Researcher: The target is an ASCH domain-containing protein from Pseudomonadota, possibly just one domain of it.

Its sequence is: MMLIKREVLEAIKRGEITVQFRRWKRATVRPGGTLKTKVGVLSIGRMDPITVEAVTDEDCRKAGFVDKPDFIKWLATMKDGELCRIEIGYLGEVAP

The starting minibinder, 87 residues long, is: SFYAGLANLSDAAFSAAIRREIHAAQREADKAGPGGREVLKRALARLYRDARRALRGNPEKQDLLESVMIEEGHKIFDDEEIALILQ

Predicted starting complex, target first:
Amino acid sequence: MMLIKREVLEAIKRGEITVQFRRWKRATVRPGGTLKTKVGVLSIGRMDPITVEAVTDEDCRKAGFVDKPDFIKWLATMKDGELCRIEIGYLGEVAP
Amino acid sequence: SFYAGLANLSDAAFSAAIRREIHAAQREADKAGPGGREVLKRALARLYRDARRALRGNPEKQDLLESVMIEEGHKIFDDEEIALILQ
Repeated sequence: MMLIKREVLEAIKRGEITVQFRRWKRATVRPGGTLKTKVGVLSIGRMDPITVEAVTDEDCRKAGFVDKPDFIKWLATMKDGELCRIEIGYLGEVAP
Repeated sequence: SFYAGLANLSDAAFSAAIRREIHAAQREADKAGPGGREVLKRALARLYRDARRALRGNPEKQDLLESVMIEEGHKIFDDEEIALILQ
């Protein structure tokens, strides 16, 4: 499972966010898996360990950050762990 | 009490109030030494439970509560731990 705040979930649903970053010791989702959320079902695409140096401004914007400096400020507040770049998509609402 | 006015706060004031309670719980847990992590988990679970109850009938504020607690929780805990806190 991945916990994602509603504002980000809505942006994923709109296609505005297509990347998420997590700093974790153990991944809680798998590449090619799905994630059931309040706004519908998300797809989990590729999941790549990544260094801070390799993170681009474009990836940061795809994750909802203004730029890489904005991402760095956020990352500095996160607990220790391996930085992971996660591709996220929206598959649709859960049927009644 | 702290809970009685939550629903009437602006989103900004609400978020700030919840963050202050989380940070206060962190300071108290730090004083506990060994076992402080579990003390904090229980304190945050109580905060979440009581705040959700006070926000009964207010789904927008309940979503904001969850968002603030997920955001702050990621600074300290794994998703599995946060999920248990937010049960």

Where do they meet?

Modeller: Binder helices 4 and 5 cover the target's N-terminal stretch, including hydrophobic M1, M2 and L3 and basic K5 and R6. They also reach target R26, K38, T77 and M78. All structures and outcomes here are computed predictions, with no experimental check.

Researcher: What does H74Q, in binder helix 4, do?

Modeller: It ranks better and becomes the incumbent, the design that new replacements are made on and compared with. Histidine rests against target M78, whereas glutamine hydrogen-bonds to the backbone of target L3. Its flexible amide probably suits that exposed main chain.

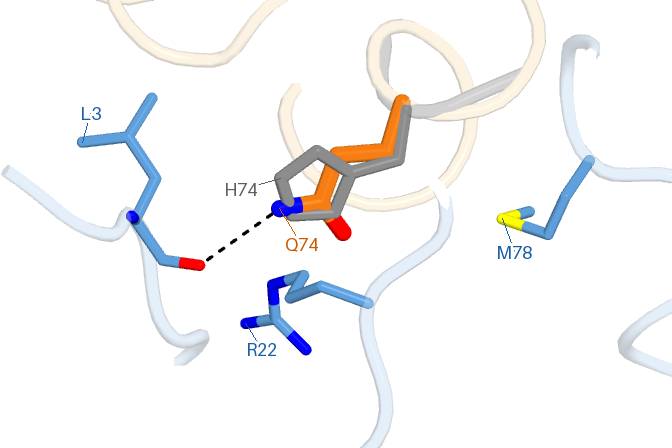
H74Q near target L3, R22 and M78, with the old side chain gray, the new one orange and target residues blue. Each close-up shows one of several predicted models, with close polar atoms joined by dashes; the description keeps to bonds found in a majority of the models.

Researcher: And D78E, in the loop between helices 4 and 5?

Modeller: Predicted affinity is higher, so E78 joins Q74 in the incumbent. Aspartate only forms a salt bridge with target K79. Glutamate keeps it, lies against target W24, K25 and K79, and hydrogen-bonds to the K25 backbone. The extra methylene seems to supply the reach, outweighing binder D79's lost contact with target M2.

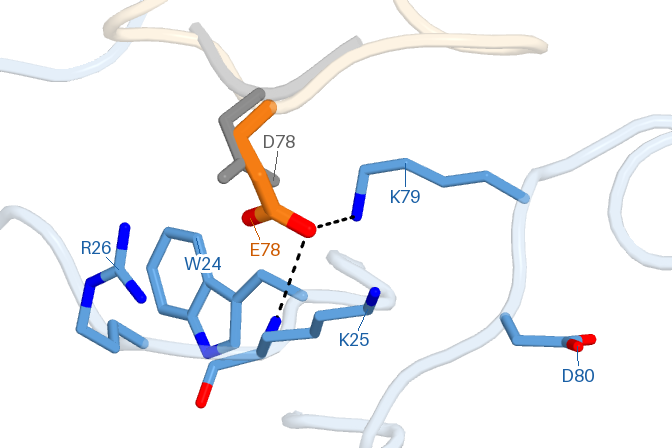
D78E beside target W24, K25, R26, K79 and D80.

Researcher: What about E66S in helix 4 together with E78Y?

Modeller: The pair ranks far worse and is dropped. Serine loses the salt bridge to target K38. Tyrosine still touches target W24, K25 and K79, but trades the K25 hydrogen bond and K79 salt bridge for a bond to the target's D80 backbone. Removing acids beside lysines is a plausible cost, though neither replacement can be singled out.

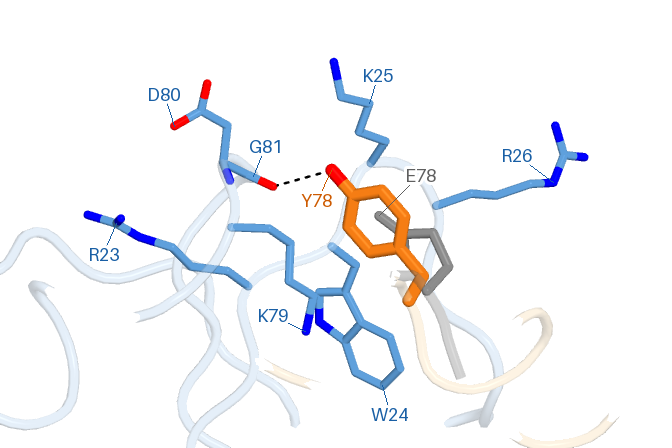
E78Y among target W24, K25, K79 and D80.

Researcher: How does D79L, in helix 5, fare?

Modeller: It is predicted to be severely damaging. Aspartate contacts target L3 and hydrogen-bonds to its backbone, which a leucine side chain cannot do. The variant has no reliable placement on the target, so losing a polar anchor is only a likely explanation.

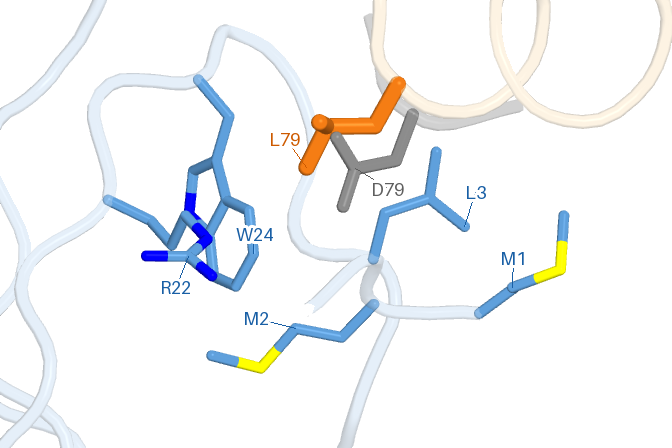
D79L with target M1, M2, L3, R22 and W24.

Researcher: Does F77M, in the binder's loop, change anything?

Modeller: It is predicted to be tolerated, ranking about level, and the incumbent keeps F77. Both side chains merely graze target K79, so there is apparently little to gain or lose.

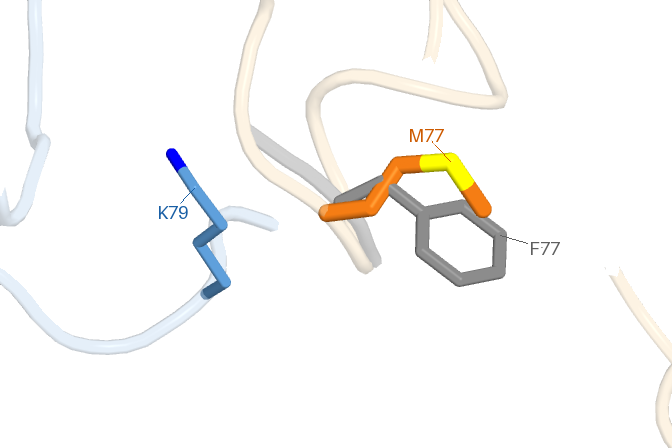
F77M next to target K79.

Researcher: What happens with S67D in helix 4?

Modeller: Predicted affinity is essentially unchanged, and the replacement is not adopted. Like serine, aspartate hydrogen-bonds to the backbone of target R6. It also leans on target K5 and R6, but those added contacts bring no evident benefit.

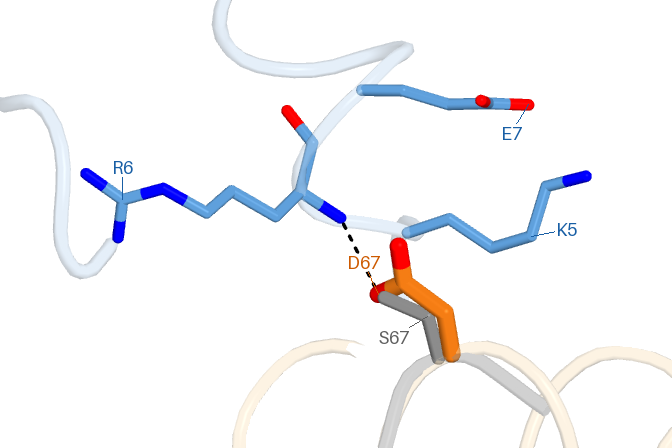
S67D alongside target K5, R6 and E7.

Researcher: And I82V in helix 5?

Modeller: That is predicted to be harmless but no improvement, so I82 stays. The smaller valine still meets target L3, and binder A83 now touches that leucine too, perhaps making up for the missing carbon.

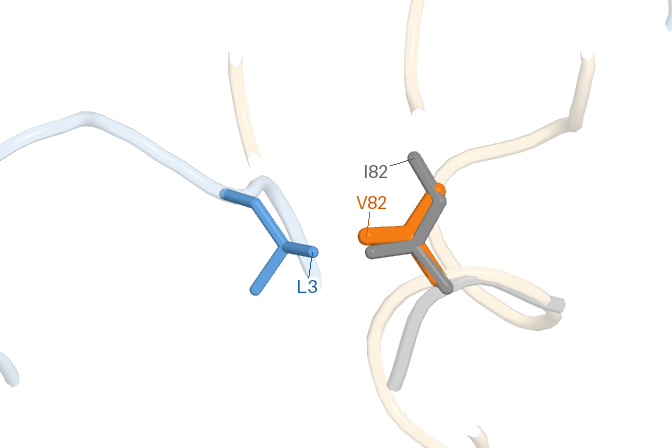
I82V beside target L3.

Researcher: The next step combines E71R and I76W, both in helix 4. What is the result?

Modeller: It is computed to be strongly unfavorable. The incumbent's E71 forms a salt bridge with target K5; arginine instead lies against target W74 and hydrogen-bonds to target T77. Binder position 76 only brushes target K79 either way, and binder E78 loses its packing against target K25. Charge reversal may be responsible, but the tryptophan could contribute.

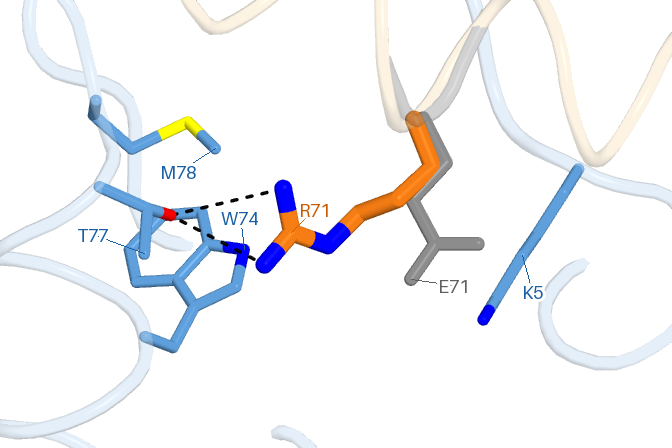
E71R with target K5, W74, T77 and M78.

Researcher: What of K75L in helix 4 with E80V in helix 5?

Modeller: Predicted affinity is much lower. Leucine retains lysine's contact with target T77 and its main-chain hydrogen bond with target K79, and adds target M78. The incumbent's E80 only skims target M1, and valine skims M1 and T28. Binder E78, however, loses its K79 salt bridge and K25 packing, so the harm may be indirect.

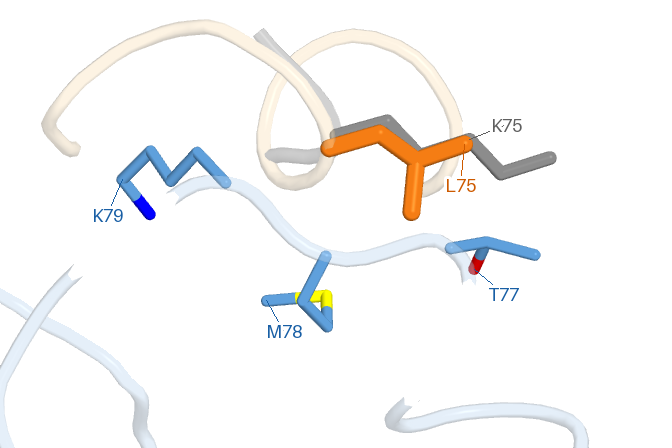
K75L near target T77, M78 and K79.

Researcher: How about E78V alone?

Modeller: It ranks far below the incumbent. Valine touches only target K79, giving up the salt bridge and all contact with target W24 and K25. Binder K75 also loses its main-chain bond to K79. This step isolates position 78 and suggests that a short, nonpolar side chain cannot do glutamate's job.

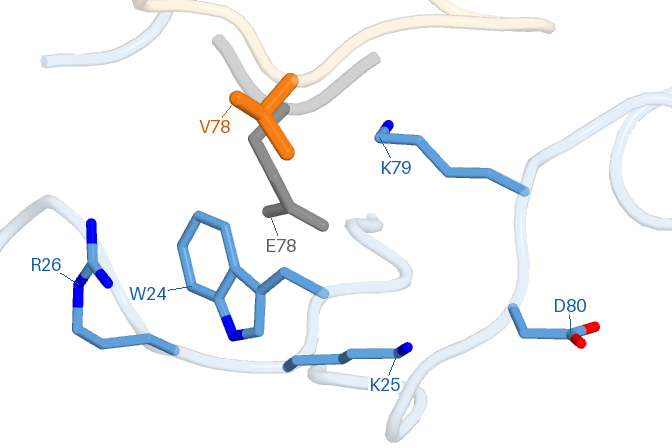
E78V facing target W24, K25, R26, K79 and D80.

Researcher: What do I70P and K75N do together in helix 4?

Modeller: They are predicted to be very harmful. In the incumbent, I70 sits against target L3 and K75 against target T77; the variant cannot be positioned with confidence. Proline lacks the backbone hydrogen a helix needs and may distort this one, though its effect is not separated from the asparagine's.

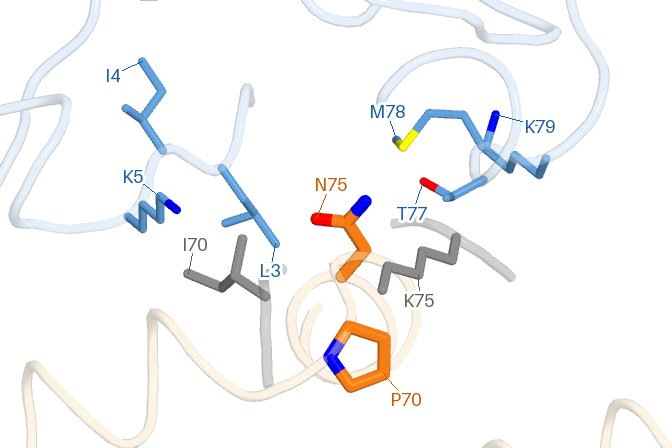
K75N and I70P, laid onto the earlier design's pose, with target L3, I4, K5, T77, M78 and K79.

Researcher: And E66W with E78W?

Modeller: This design ranks much worse. Binder W66 contacts target I4 and K38, and binder W78 contacts target W24, K25 and K79, but the glutamates' salt bridges and the K25 hydrogen bond disappear. Binder R37 also comes close to the like-charged target K79. Aromatic bulk appears a poor substitute for charge pairing here.

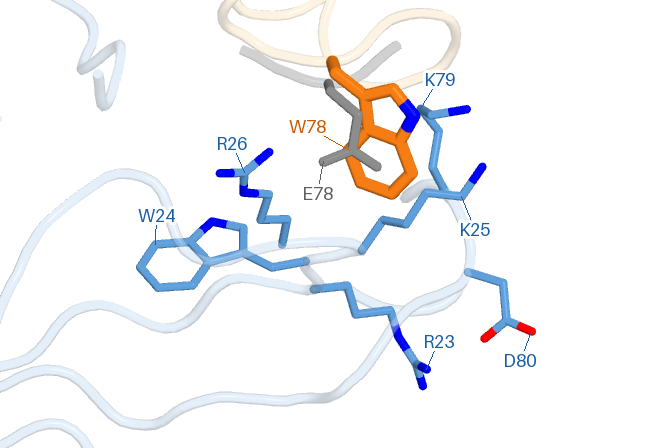
E78W amid target W24, K25, R26 and K79.

Researcher: How does I70V with Q74Y compare?

Modeller: The combination is computed to be highly unfavorable. Valine still touches target L3. Tyrosine keeps the hydrogen bond to the L3 backbone and adds packing against target L3, R22 and M78. Yet binder D79 leaves L3 for target W24 and T28. The large ring may displace it, although valine's share is unknown.

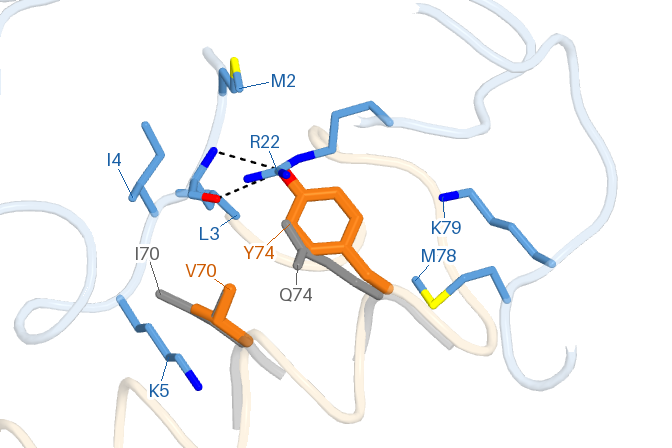
Q74Y and I70V around target L3, R22 and M78.

Researcher: Suppose S67D is paired with E80D?

Modeller: That is predicted to be advantageous, and both enter the incumbent. Binder D67 again adds contact with target K5 and R6. Binder D80 forms a salt bridge with target R26, which E80 has in the starting design but lacks by this step. Binder E78 also gains packing and a backbone hydrogen bond at R26. Since S67D alone is neutral, E80D probably makes the difference, by itself or together with D67.

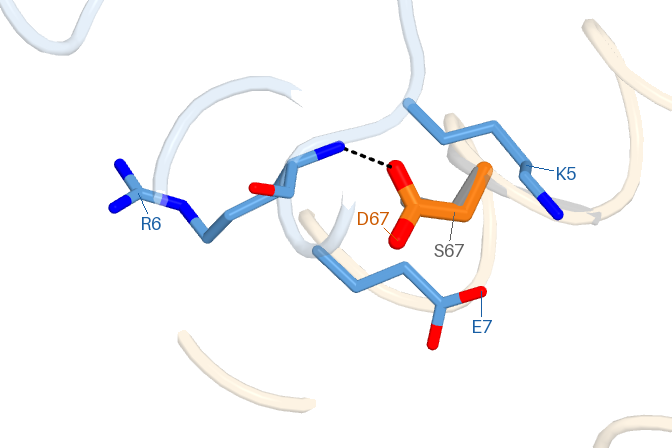
S67D in the paired variant, with target K5, R6 and E7.

Researcher: What about S1P, at the binder's N terminus, with I76F?

Modeller: Predicted affinity is lower, so neither is kept. Position 1 has no lasting target contact before or after, and phenylalanine, like isoleucine, hardly reaches target K79. These contacts do not explain the decline, though binder E78's loss of target K25 packing and its R26 hydrogen bond might.

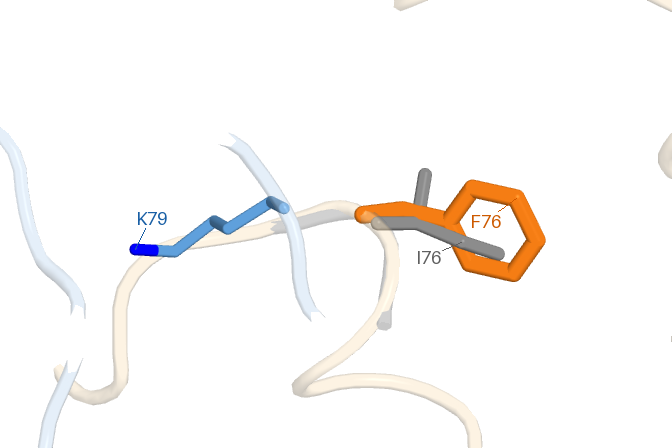
I76F close to target K79.

Researcher: And K75F?

Modeller: It ranks far worse. Phenylalanine still rests on target T77, but the main-chain hydrogen bond with target K79 is gone. The ring may shift the backbone. That bond survives in the poorly ranked design containing K75L, however, so lysine may offer something more.

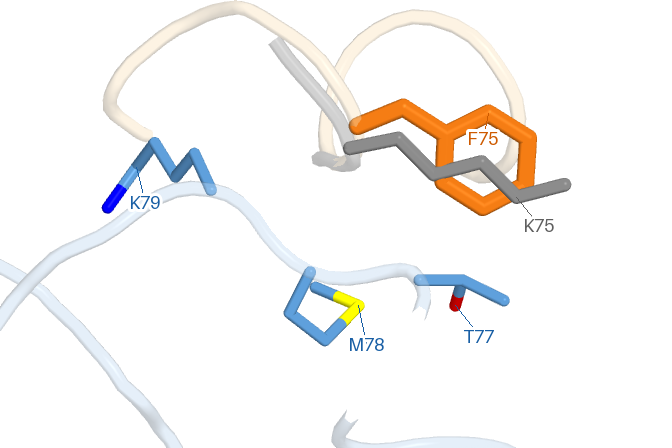
K75F beside target T77, M78 and K79.

Researcher: Which design comes out best overall?

Modeller: The one carrying S67D, H74Q, D78E and E80D. It ranks far better than the start, and its interface is predicted with confidence.

Its sequence is: SFYAGLANLSDAAFSAAIRREIHAAQREADKAGPGGREVLKRALARLYRDARRALRGNPEKQDLLEDVMIEEGQKIFEDDEIALILQ

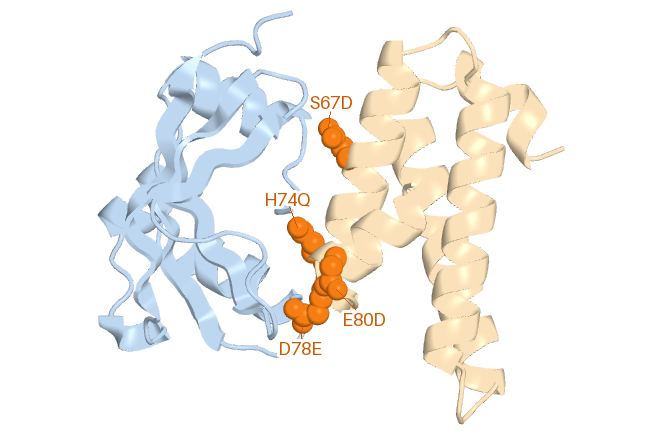
The whole final complex, with the target pale blue, the binder pale orange and side chains that differ from the start as orange spheres.

Researcher: So what does this target want from a binder?

Modeller: The predictions favor acids facing its basic residues: binder D63 with target R6 and K38, E66 with K38, E71 with K5, and D80 with R26. Length seems to matter too. Glutamate does best of the residues tried at binder position 78, spanning target K79 and the W24 to R26 segment, while aspartate is favored at 80, at least alongside D67.

Around target L3, they favor polar binder Q74 and D79 bonding to the backbone, with hydrophobic I70 and I82 against the leucine and A83 against target M1. Binder position 75 is best left as lysine. There is latitude for serine or aspartate at 67, methionine at 77 and valine at 82.

They argue against hydrophobic replacements at binder positions 75, 78 and 79. On the weaker evidence of paired replacements, they also disfavor removing the acid at 66, reversing the charge at 71, aromatic bulk at 74 or 76, and proline within helix 4.